# Shaping a nanobody against a phage tail assembly protein

We begin with a 119-residue nanobody that the prediction cannot place reliably on its target, a phage tail assembly protein from an archaeon, or possibly one domain of it.

The target: MGSLERFLGKSKEIVIDGDKITLQPLKVKEMAEFNIKEPTPEQENALVKAMINLSIFGTSDKEIDELPLSVALQLIEEISKFNGFTDERVTKITEALRKRKSGK

The starting nanobody: QVKLQESGGGLVQPGESLTLSCAVSVRLSNITFMGWYRQAPGKQREMVASIDSDGSTSYLDSVKGRFTVSRDNTKNTVKLQMNSLKPEDTAIYYCNAIYLAGRDIGNYWGQGTQVTVSS

Co-folded model of the target and the binder:
Amino acid sequence: MGSLERFLGKSKEIVIDGDKITLQPLKVKEMAEFNIKEPTPEQENALVKAMINLSIFGTSDKEIDELPLSVALQLIEEISKFNGFTDERVTKITEALRKRKSGK
Amino acid sequence: QVKLQESGGGLVQPGESLTLSCAVSVRLSNITFMGWYRQAPGKQREMVASIDSDGSTSYLDSVKGRFTVSRDNTKNTVKLQMNSLKPEDTAIYYCNAIYLAGRDIGNYWGQGTQVTVSS
């Protein structure tokens, strides 16, 4: 892997509510798994949690489920910008998350 | 490579019960999402029941109270208990899993098992 190793692990720091968070980029193979055809809202919610867990070291599904909605939406926006997701994709992701939180 | 194998489908009379099983080739602790989906001829595939990594479940409204999804970590299986079956439950049933272990992520589907409810 030597010739491409310099590109691995290029992270970004963001700030949410005064706290610094380090984002790791999603890899090409991981991006492919997030590009499923016509995902259900339940699949979208699971993929959102996977996206956050891959992007931030030491997170878990339980921690993510307990986040305030405003914080979760900020994380998704920053992760999406960092990885170049389309506005359409971001909208579907955020709608799935809002539906889960409001339906519970 | 994660493999999913459904079993337990068959032909039953209205009001009877079936239990579907989905055998998973990896530890269930590495499965962040399991879903049961069904597709009847000429219809779109729909989510029937799901269970996530913390044990939270979700159900299609028309099956609530009749169907129960559960995990058996000792057998690496996810089950769908289907009670009070109706002709409208006739479909091919698929299991779906989203796997995440470290940085190894995948979305997998089984081949499906037929459930037929007739008089």

Every structure and binding effect here is a model's prediction, and none should be taken as an experimental result. Numbering runs sequentially along each chain, with no antibody scheme. Substitutions are always in the binder, and each trial builds on the running best.

## 1. Positions 98 and 100

In CDR3, we change isoleucine 98 to threonine and leucine 100 to histidine. Neither old residue has contacts we can trust. The variant ranks worse and still has no dependable placement, so the structure cannot tell us why.

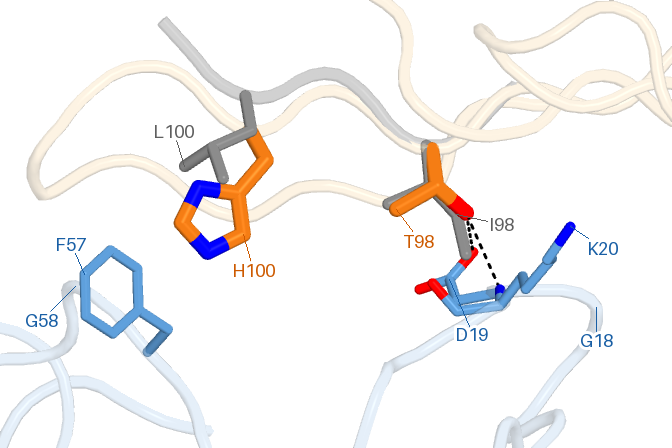
Isoleucine 98 to threonine and leucine 100 to histidine near target Asp19, Lys20 and Phe57, with the old binder laid onto the new pose (old side chains gray, new orange, target blue). These views use one predicted model apiece and draw its polar contacts as dashes; the description keeps to bonds found in a majority of the models.

## 2. Positions 32 and 53

Next come threonine 32 to lysine in CDR1 and serine 53 to leucine in CDR2, again without known contacts. This pair ranks better and becomes the running best.

A definite pose appears. Lys32 lies against target Lys49 and Ala50, hydrogen-bonds to Asn53 and forms a salt bridge with Asp61, which Leu53 only grazes. Lysine's reach and charge plausibly anchor the loop, though the two substitutions are not separated.

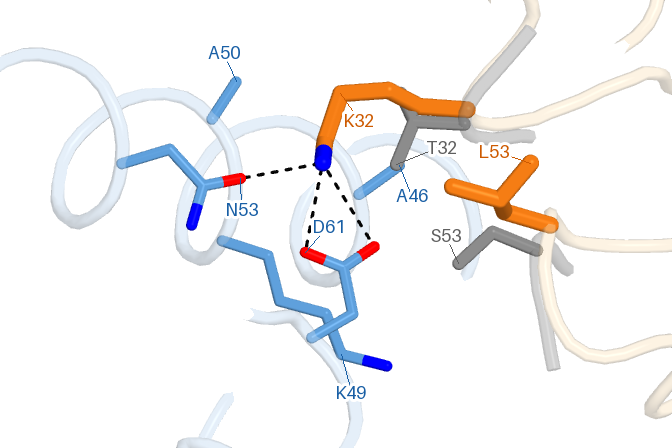
Threonine 32 to lysine and serine 53 to leucine, with target Lys49, Asn53 and Asp61.

## 3. Positions 33, 96, 98 and 102

We change phenylalanine 33 to tyrosine, asparagine 96 to aspartate, isoleucine 98 to leucine and glycine 102 to arginine. Phe33 rests on target Glu42, Gln43 and Ala46, and Asn96 hydrogen-bonds to Gln43. Ile98 meets target Gln43 and Leu47, while Gly102 brushes Leu54.

By the score, the result is far inferior. The pose becomes unreliable, perhaps because three neighbors of target Gln43 change together.

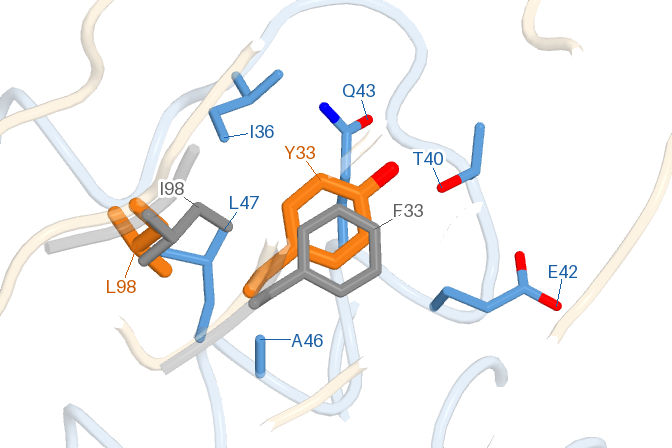
Phenylalanine 33 to tyrosine and isoleucine 98 to leucine, with target Glu42, Gln43 and Leu47.

## 4. Positions 33 and 107

Now phenylalanine 33 to tyrosine accompanies asparagine 107 to leucine. Phe33 has the same partners, and Asn107 touches target Ile36 and makes a backbone hydrogen bond with Glu33. The design ranks worse, and its placement is uncertain. Tyrosine's hydroxyl may fit poorly, but Leu107 could equally be responsible.

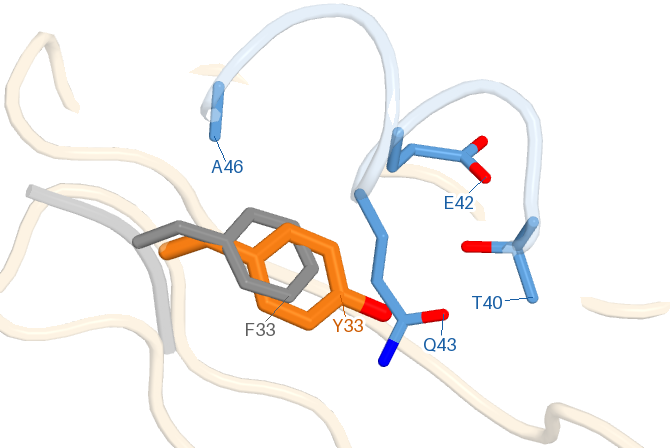
Phenylalanine 33 to tyrosine, with target Glu42, Gln43 and Ala46.

## 5. Positions 32, 52, 104 and 107

Here we take lysine 32 to aspartate, aspartate 52 to proline, aspartate 104 to alanine and asparagine 107 to serine. Lys32 pairs with target Asp61, Asp52 with target Arg100, and Asn107 meets target Glu33 and Ile36. Asp104 has no lasting partner.

This ranks far worse, and no trustworthy pose remains. Both salt-bridging side chains are gone, and Asp32 would probably repel target Asp61.

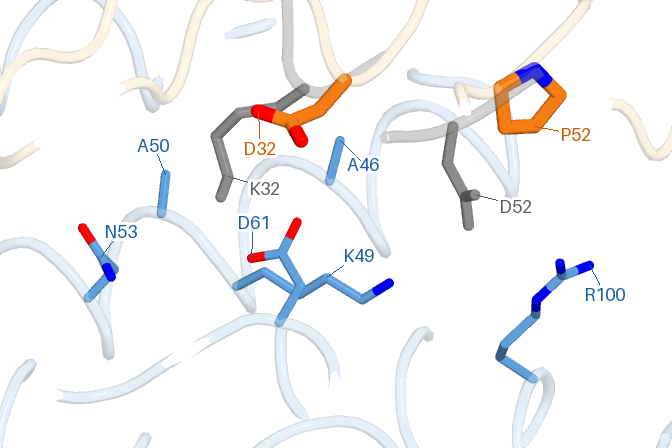
Lysine 32 to aspartate and aspartate 52 to proline, with target Asn53, Asp61 and Arg100.

## 6. Positions 50, 53, 100 and 103

The substitutions are serine 50 to glycine, leucine 53 to lysine, leucine 100 to isoleucine and arginine 103 to asparagine. Ser50 and Leu53 skim target Glu42 and Asp61, respectively. Leu100 covers target Ala50, Asn53 and Leu54. Arg103 forms a salt bridge with target Glu30 and hydrogen-bonds to the backbone of Pro25 and Leu54.

The variant is far inferior by the score and cannot be placed with confidence. One likely cost is that asparagine lacks arginine's charge and reach.

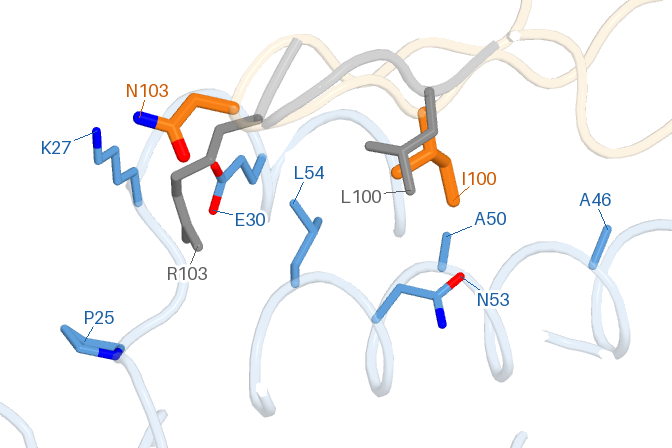
Arginine 103 to asparagine and leucine 100 to isoleucine, laid onto the earlier pose beside target Glu30, Ala50 and Leu54.

## 7. Positions 33, 54, 102 and 106

We combine phenylalanine 33 to tyrosine, aspartate 54 to glycine, glycine 102 to asparagine and glycine 106 to leucine. Phe33 sits by target Glu42 and Gln43, and Asp54 near the like-charged target Asp65. Gly102 and Gly106 graze target Leu54 and Glu33, respectively.

The combination ranks far worse. As with both earlier Tyr33 variants, the pose is lost, although tyrosine is never tested alone.

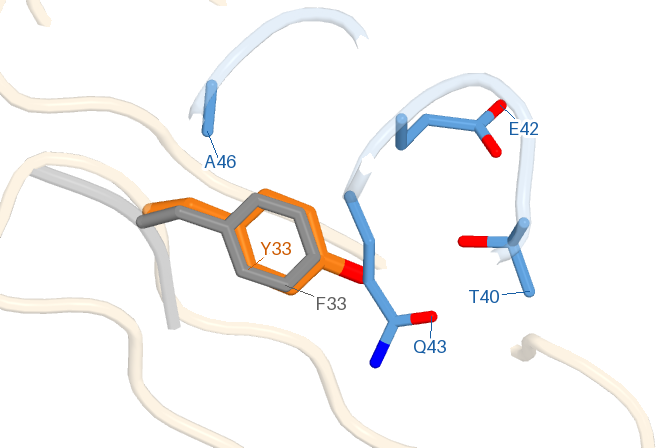
Phenylalanine 33 to tyrosine, with target Thr40, Glu42, Gln43 and Ala46.

## 8. Position 54

This trial makes one substitution, aspartate 54 to threonine, where the binder's carboxylate approaches target Asp65. It is superior by the score, and we carry it forward.

Thr54 settles against target Asp61. Binder Asp52 gains a salt bridge with target Lys49, though it also nears Asp65. Removing a negative charge beside this acidic patch probably relieves repulsion.

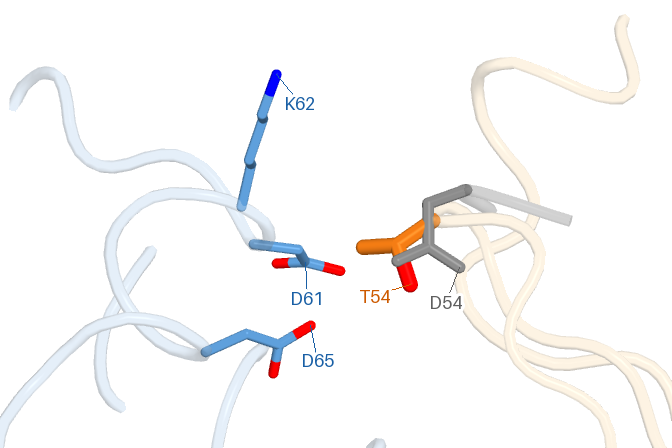
Aspartate 54 to threonine, with target Asp61, Lys62 and Asp65.

## 9. Positions 29, 33, 56 and 105

We try serine 29 to glutamate, phenylalanine 33 to tryptophan, serine 56 to aspartate and isoleucine 105 to leucine. Ser29 has no steady partner, and Ser56 brushes target Lys104. Phe33 contacts target Glu42, Gln43 and Ala46, while Ile105 contacts Glu30, Glu33 and Phe34.

The set ranks worse. Trp33 keeps its predecessor's partners, but Leu105 loses target Glu30, and binder Tyr37 loses a hydrogen bond to target Thr40. Those losses may matter, since neither new acid finds a stable contact in return.

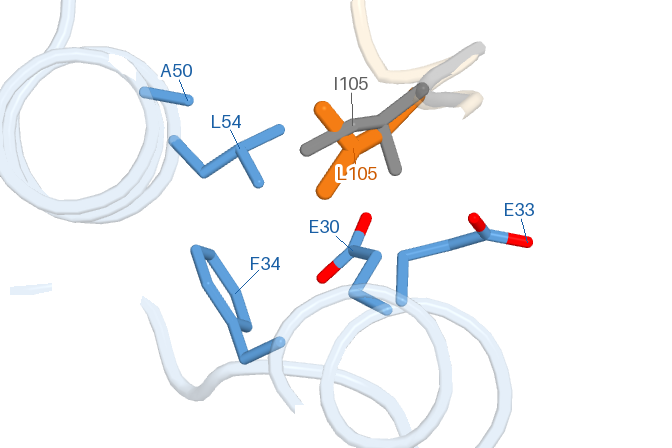
Isoleucine 105 to leucine, with target Glu30, Glu33 and Phe34.

## 10. Positions 33 and 105

From those same contacts, we change phenylalanine 33 to tryptophan and isoleucine 105 to phenylalanine. The pair is inferior by the score.

Phe105 extends to target Ala50 and Leu54. However, Trp33 loses target Ala46, and binder Tyr37 leaves target Thr40. The larger rings may gain contact in one place at the expense of another.

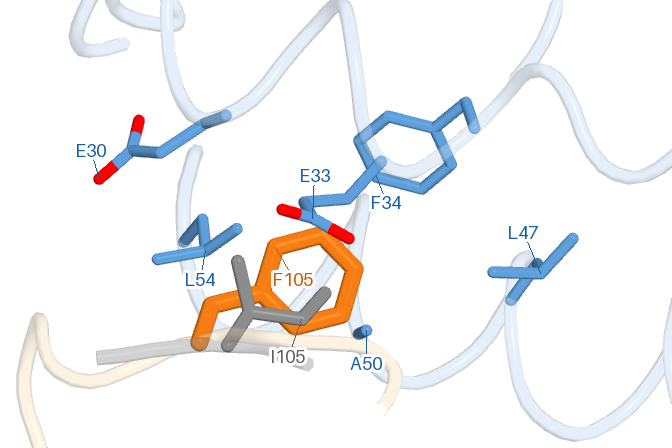
Isoleucine 105 to phenylalanine, with target Phe34, Ala50 and Leu54.

## 11. Positions 33, 50, 53 and 105

We repeat phenylalanine 33 to tryptophan and isoleucine 105 to phenylalanine, adding serine 50 to glycine and leucine 53 to serine. Ser50 only skims target Glu42, as Leu53 does Asp61. This design ranks far better, and all four substitutions enter the running best.

Phe105 now contacts target Glu30, Glu33, Phe34, Leu47, Ala50 and Leu54. The restored Ser53 hydrogen-bonds to target Asp61, Trp33 keeps only Glu42, and Gly50 has no steady contact. Gly50 and Ser53 together account for the difference from trial 10, perhaps by making room for tryptophan and giving the target's carboxylate a polar partner.

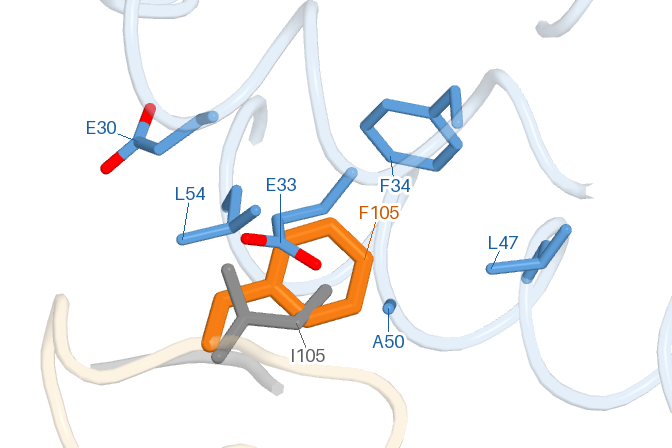
Isoleucine 105 to phenylalanine, with target Phe34, Leu47, Ala50 and Leu54.

## 12. Position 96

We change asparagine 96 to serine, at the hydrogen bond with target Gln43. The variant ranks far worse, and the model no longer settles on a pose. Serine is probably too short to replace the amide's bond.

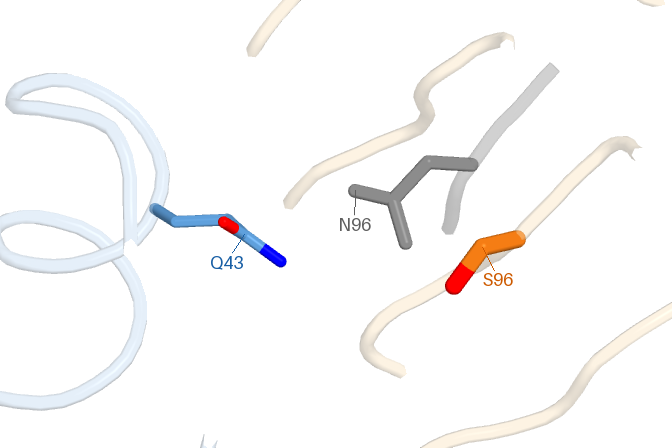
Asparagine 96 to serine, with target Gln43.

## 13. Positions 96 and 103

Now it is asparagine 96 to tyrosine and arginine 103 to histidine, residues that bond with target Gln43 and with Glu30 and the Leu54 backbone, respectively. By the score, this is far inferior.

Tyr96 merely grazes target Ile36 and Gln43, and His103 does the same at Glu30 and Leu54. Neither ring reproduces the old polar bonds, which likely explains the drop.

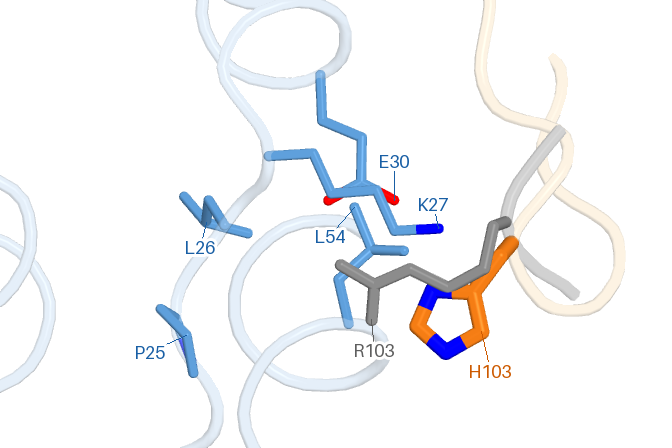
Arginine 103 to histidine, with target Lys27, Glu30 and Leu54.

## 14. Position 57

We take threonine 57 to tyrosine, at a CDR2 position without a steady target contact. The design ranks about the same, so we keep threonine. Tyr57 finds no lasting partner either, suggesting that this position lies outside the working interface.

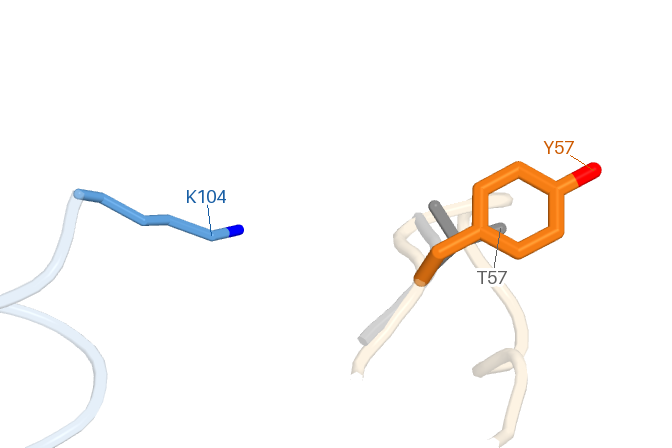
Threonine 57 to tyrosine, with target Lys104.

## 15. Position 53

Next is serine 53 to arginine, where the hydroxyl bonds to target Asp61. It ranks worse.

Arg53 touches target Asp61 but forms neither a hydrogen bond nor a salt bridge, and binder Lys32 shifts toward target Lys49 and Ala50. An opposite charge apparently offers little without suitable geometry.

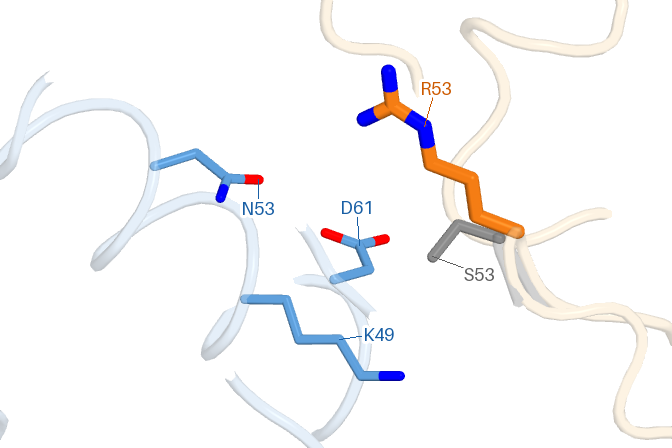
Serine 53 to arginine, with target Lys49, Asn53 and Asp61.

## 16. Position 105

We change phenylalanine 105 to aspartate, where the ring lies among target Phe34, Leu47, Ala50 and Leu54. The outcome is far inferior by the score, with no reliable placement. A carboxylate presumably suits neither this hydrophobic surface nor the adjoining target Glu30 and Glu33.

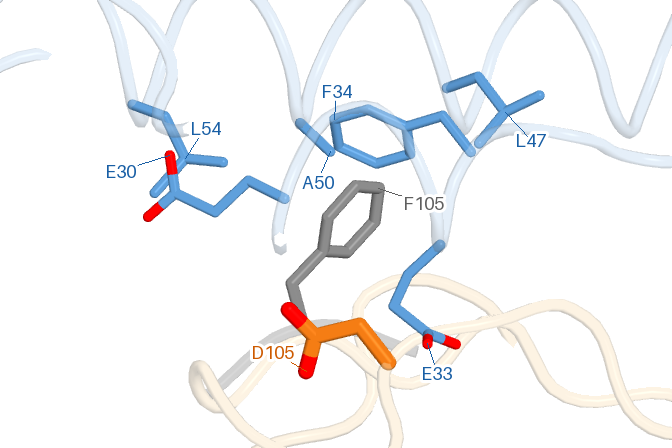
Phenylalanine 105 to aspartate, with target Glu30, Glu33, Phe34 and Leu47.

## 17. Positions 32, 33, 54 and 56

Here we make lysine 32 to isoleucine, tryptophan 33 to phenylalanine, threonine 54 to aspartate and serine 56 to aspartate. Lys32 bonds with target Asn53 and Asp61. The others touch target Glu42, Asp61 and, lightly, Lys104, respectively.

The design ranks far worse, and the pose moves. Ile32 retains only target Ala46, and Asp54 again faces target Asp65. Phe33 adds target Gln43, but binder Tyr37 loses Thr40 and Gln43. A lost salt bridge and renewed repulsion probably both contribute.

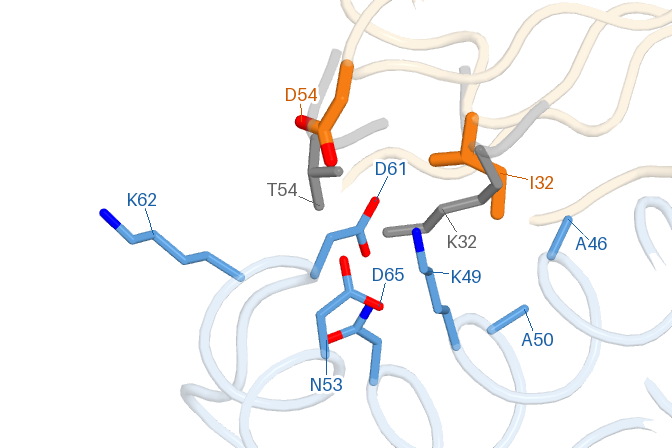
Lysine 32 to isoleucine and threonine 54 to aspartate, with target Asn53, Asp61 and Asp65.

## 18. Positions 53 and 105

We pair serine 53 to valine with phenylalanine 105 to tryptophan, altering the bond to target Asp61 and the ring beside target Phe34 and Leu47. This ranks far worse and leaves the pose undetermined. Valine has no hydroxyl to offer and tryptophan may be too bulky, but we cannot apportion the effect.

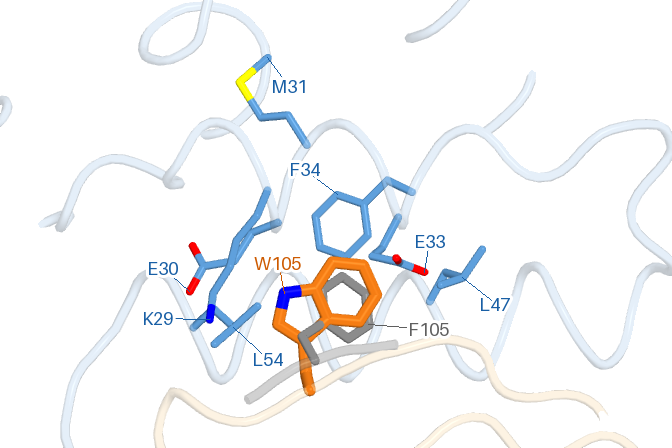
Phenylalanine 105 to tryptophan, with target Glu33, Phe34, Leu47 and Leu54.

## 19. Position 106

We change glycine 106 to leucine, at a glancing contact with target Glu33. The variant is inferior by the score. Leu106 makes the same faint contact, so the interface offers no explanation, although the loop may need glycine's flexibility.

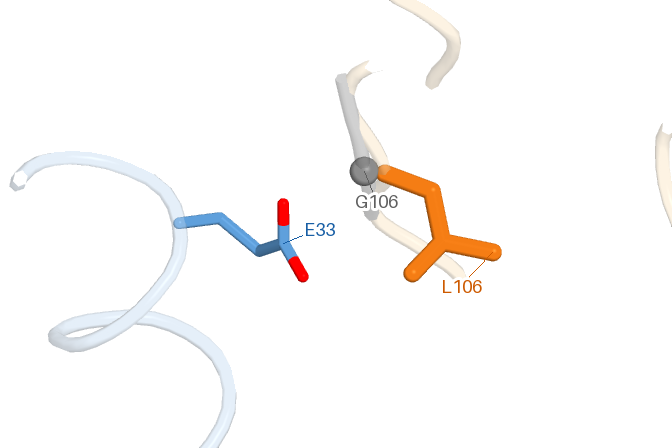
Glycine 106 to leucine, with target Glu33.

## What this target wants

The overall best comes from trial 11. It ranks far better than the start and has a confidently predicted interface, carrying Lys32, Trp33, Gly50, Thr54 and Phe105.

Its sequence: QVKLQESGGGLVQPGESLTLSCAVSVRLSNIKWMGWYRQAPGKQREMVAGIDSTGSTSYLDSVKGRFTVSRDNTKNTVKLQMNSLKPEDTAIYYCNAIYLAGRDFGNYWGQGTQVTVSS

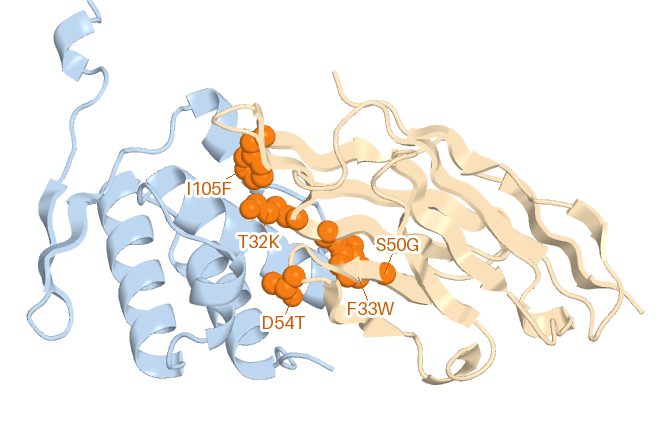
The whole final complex, with the target pale blue, the binder pale orange and side chains that differ from the start as orange spheres.

The predictions favor a hydrophobic CDR3 center, with binder Ile98, Leu100 and Phe105 covering target Phe34, Leu47, Ala50 and Leu54. Around it they favor precise polar partners: binder Asn96 for target Gln43, Arg103 for Glu30, and framework Tyr37 for Thr40.

At target Asp61, the preferred binder residues are a long, positive Lys32, a small hydroxyl at 53 and a neutral Thr54, with Asp52 pairing with target Lys49 nearby. Trp33, against target Glu42, and Phe105 are favored only in the company of Gly50 and Ser53.

The predictions argue against acids at binder positions 54 and 105, arginine at 53, leucine at 106 and replacing Asn96. More tentatively, because these changes come only in combinations, they also discourage tyrosine at 33, tryptophan at 105 and giving up Lys32 or Arg103.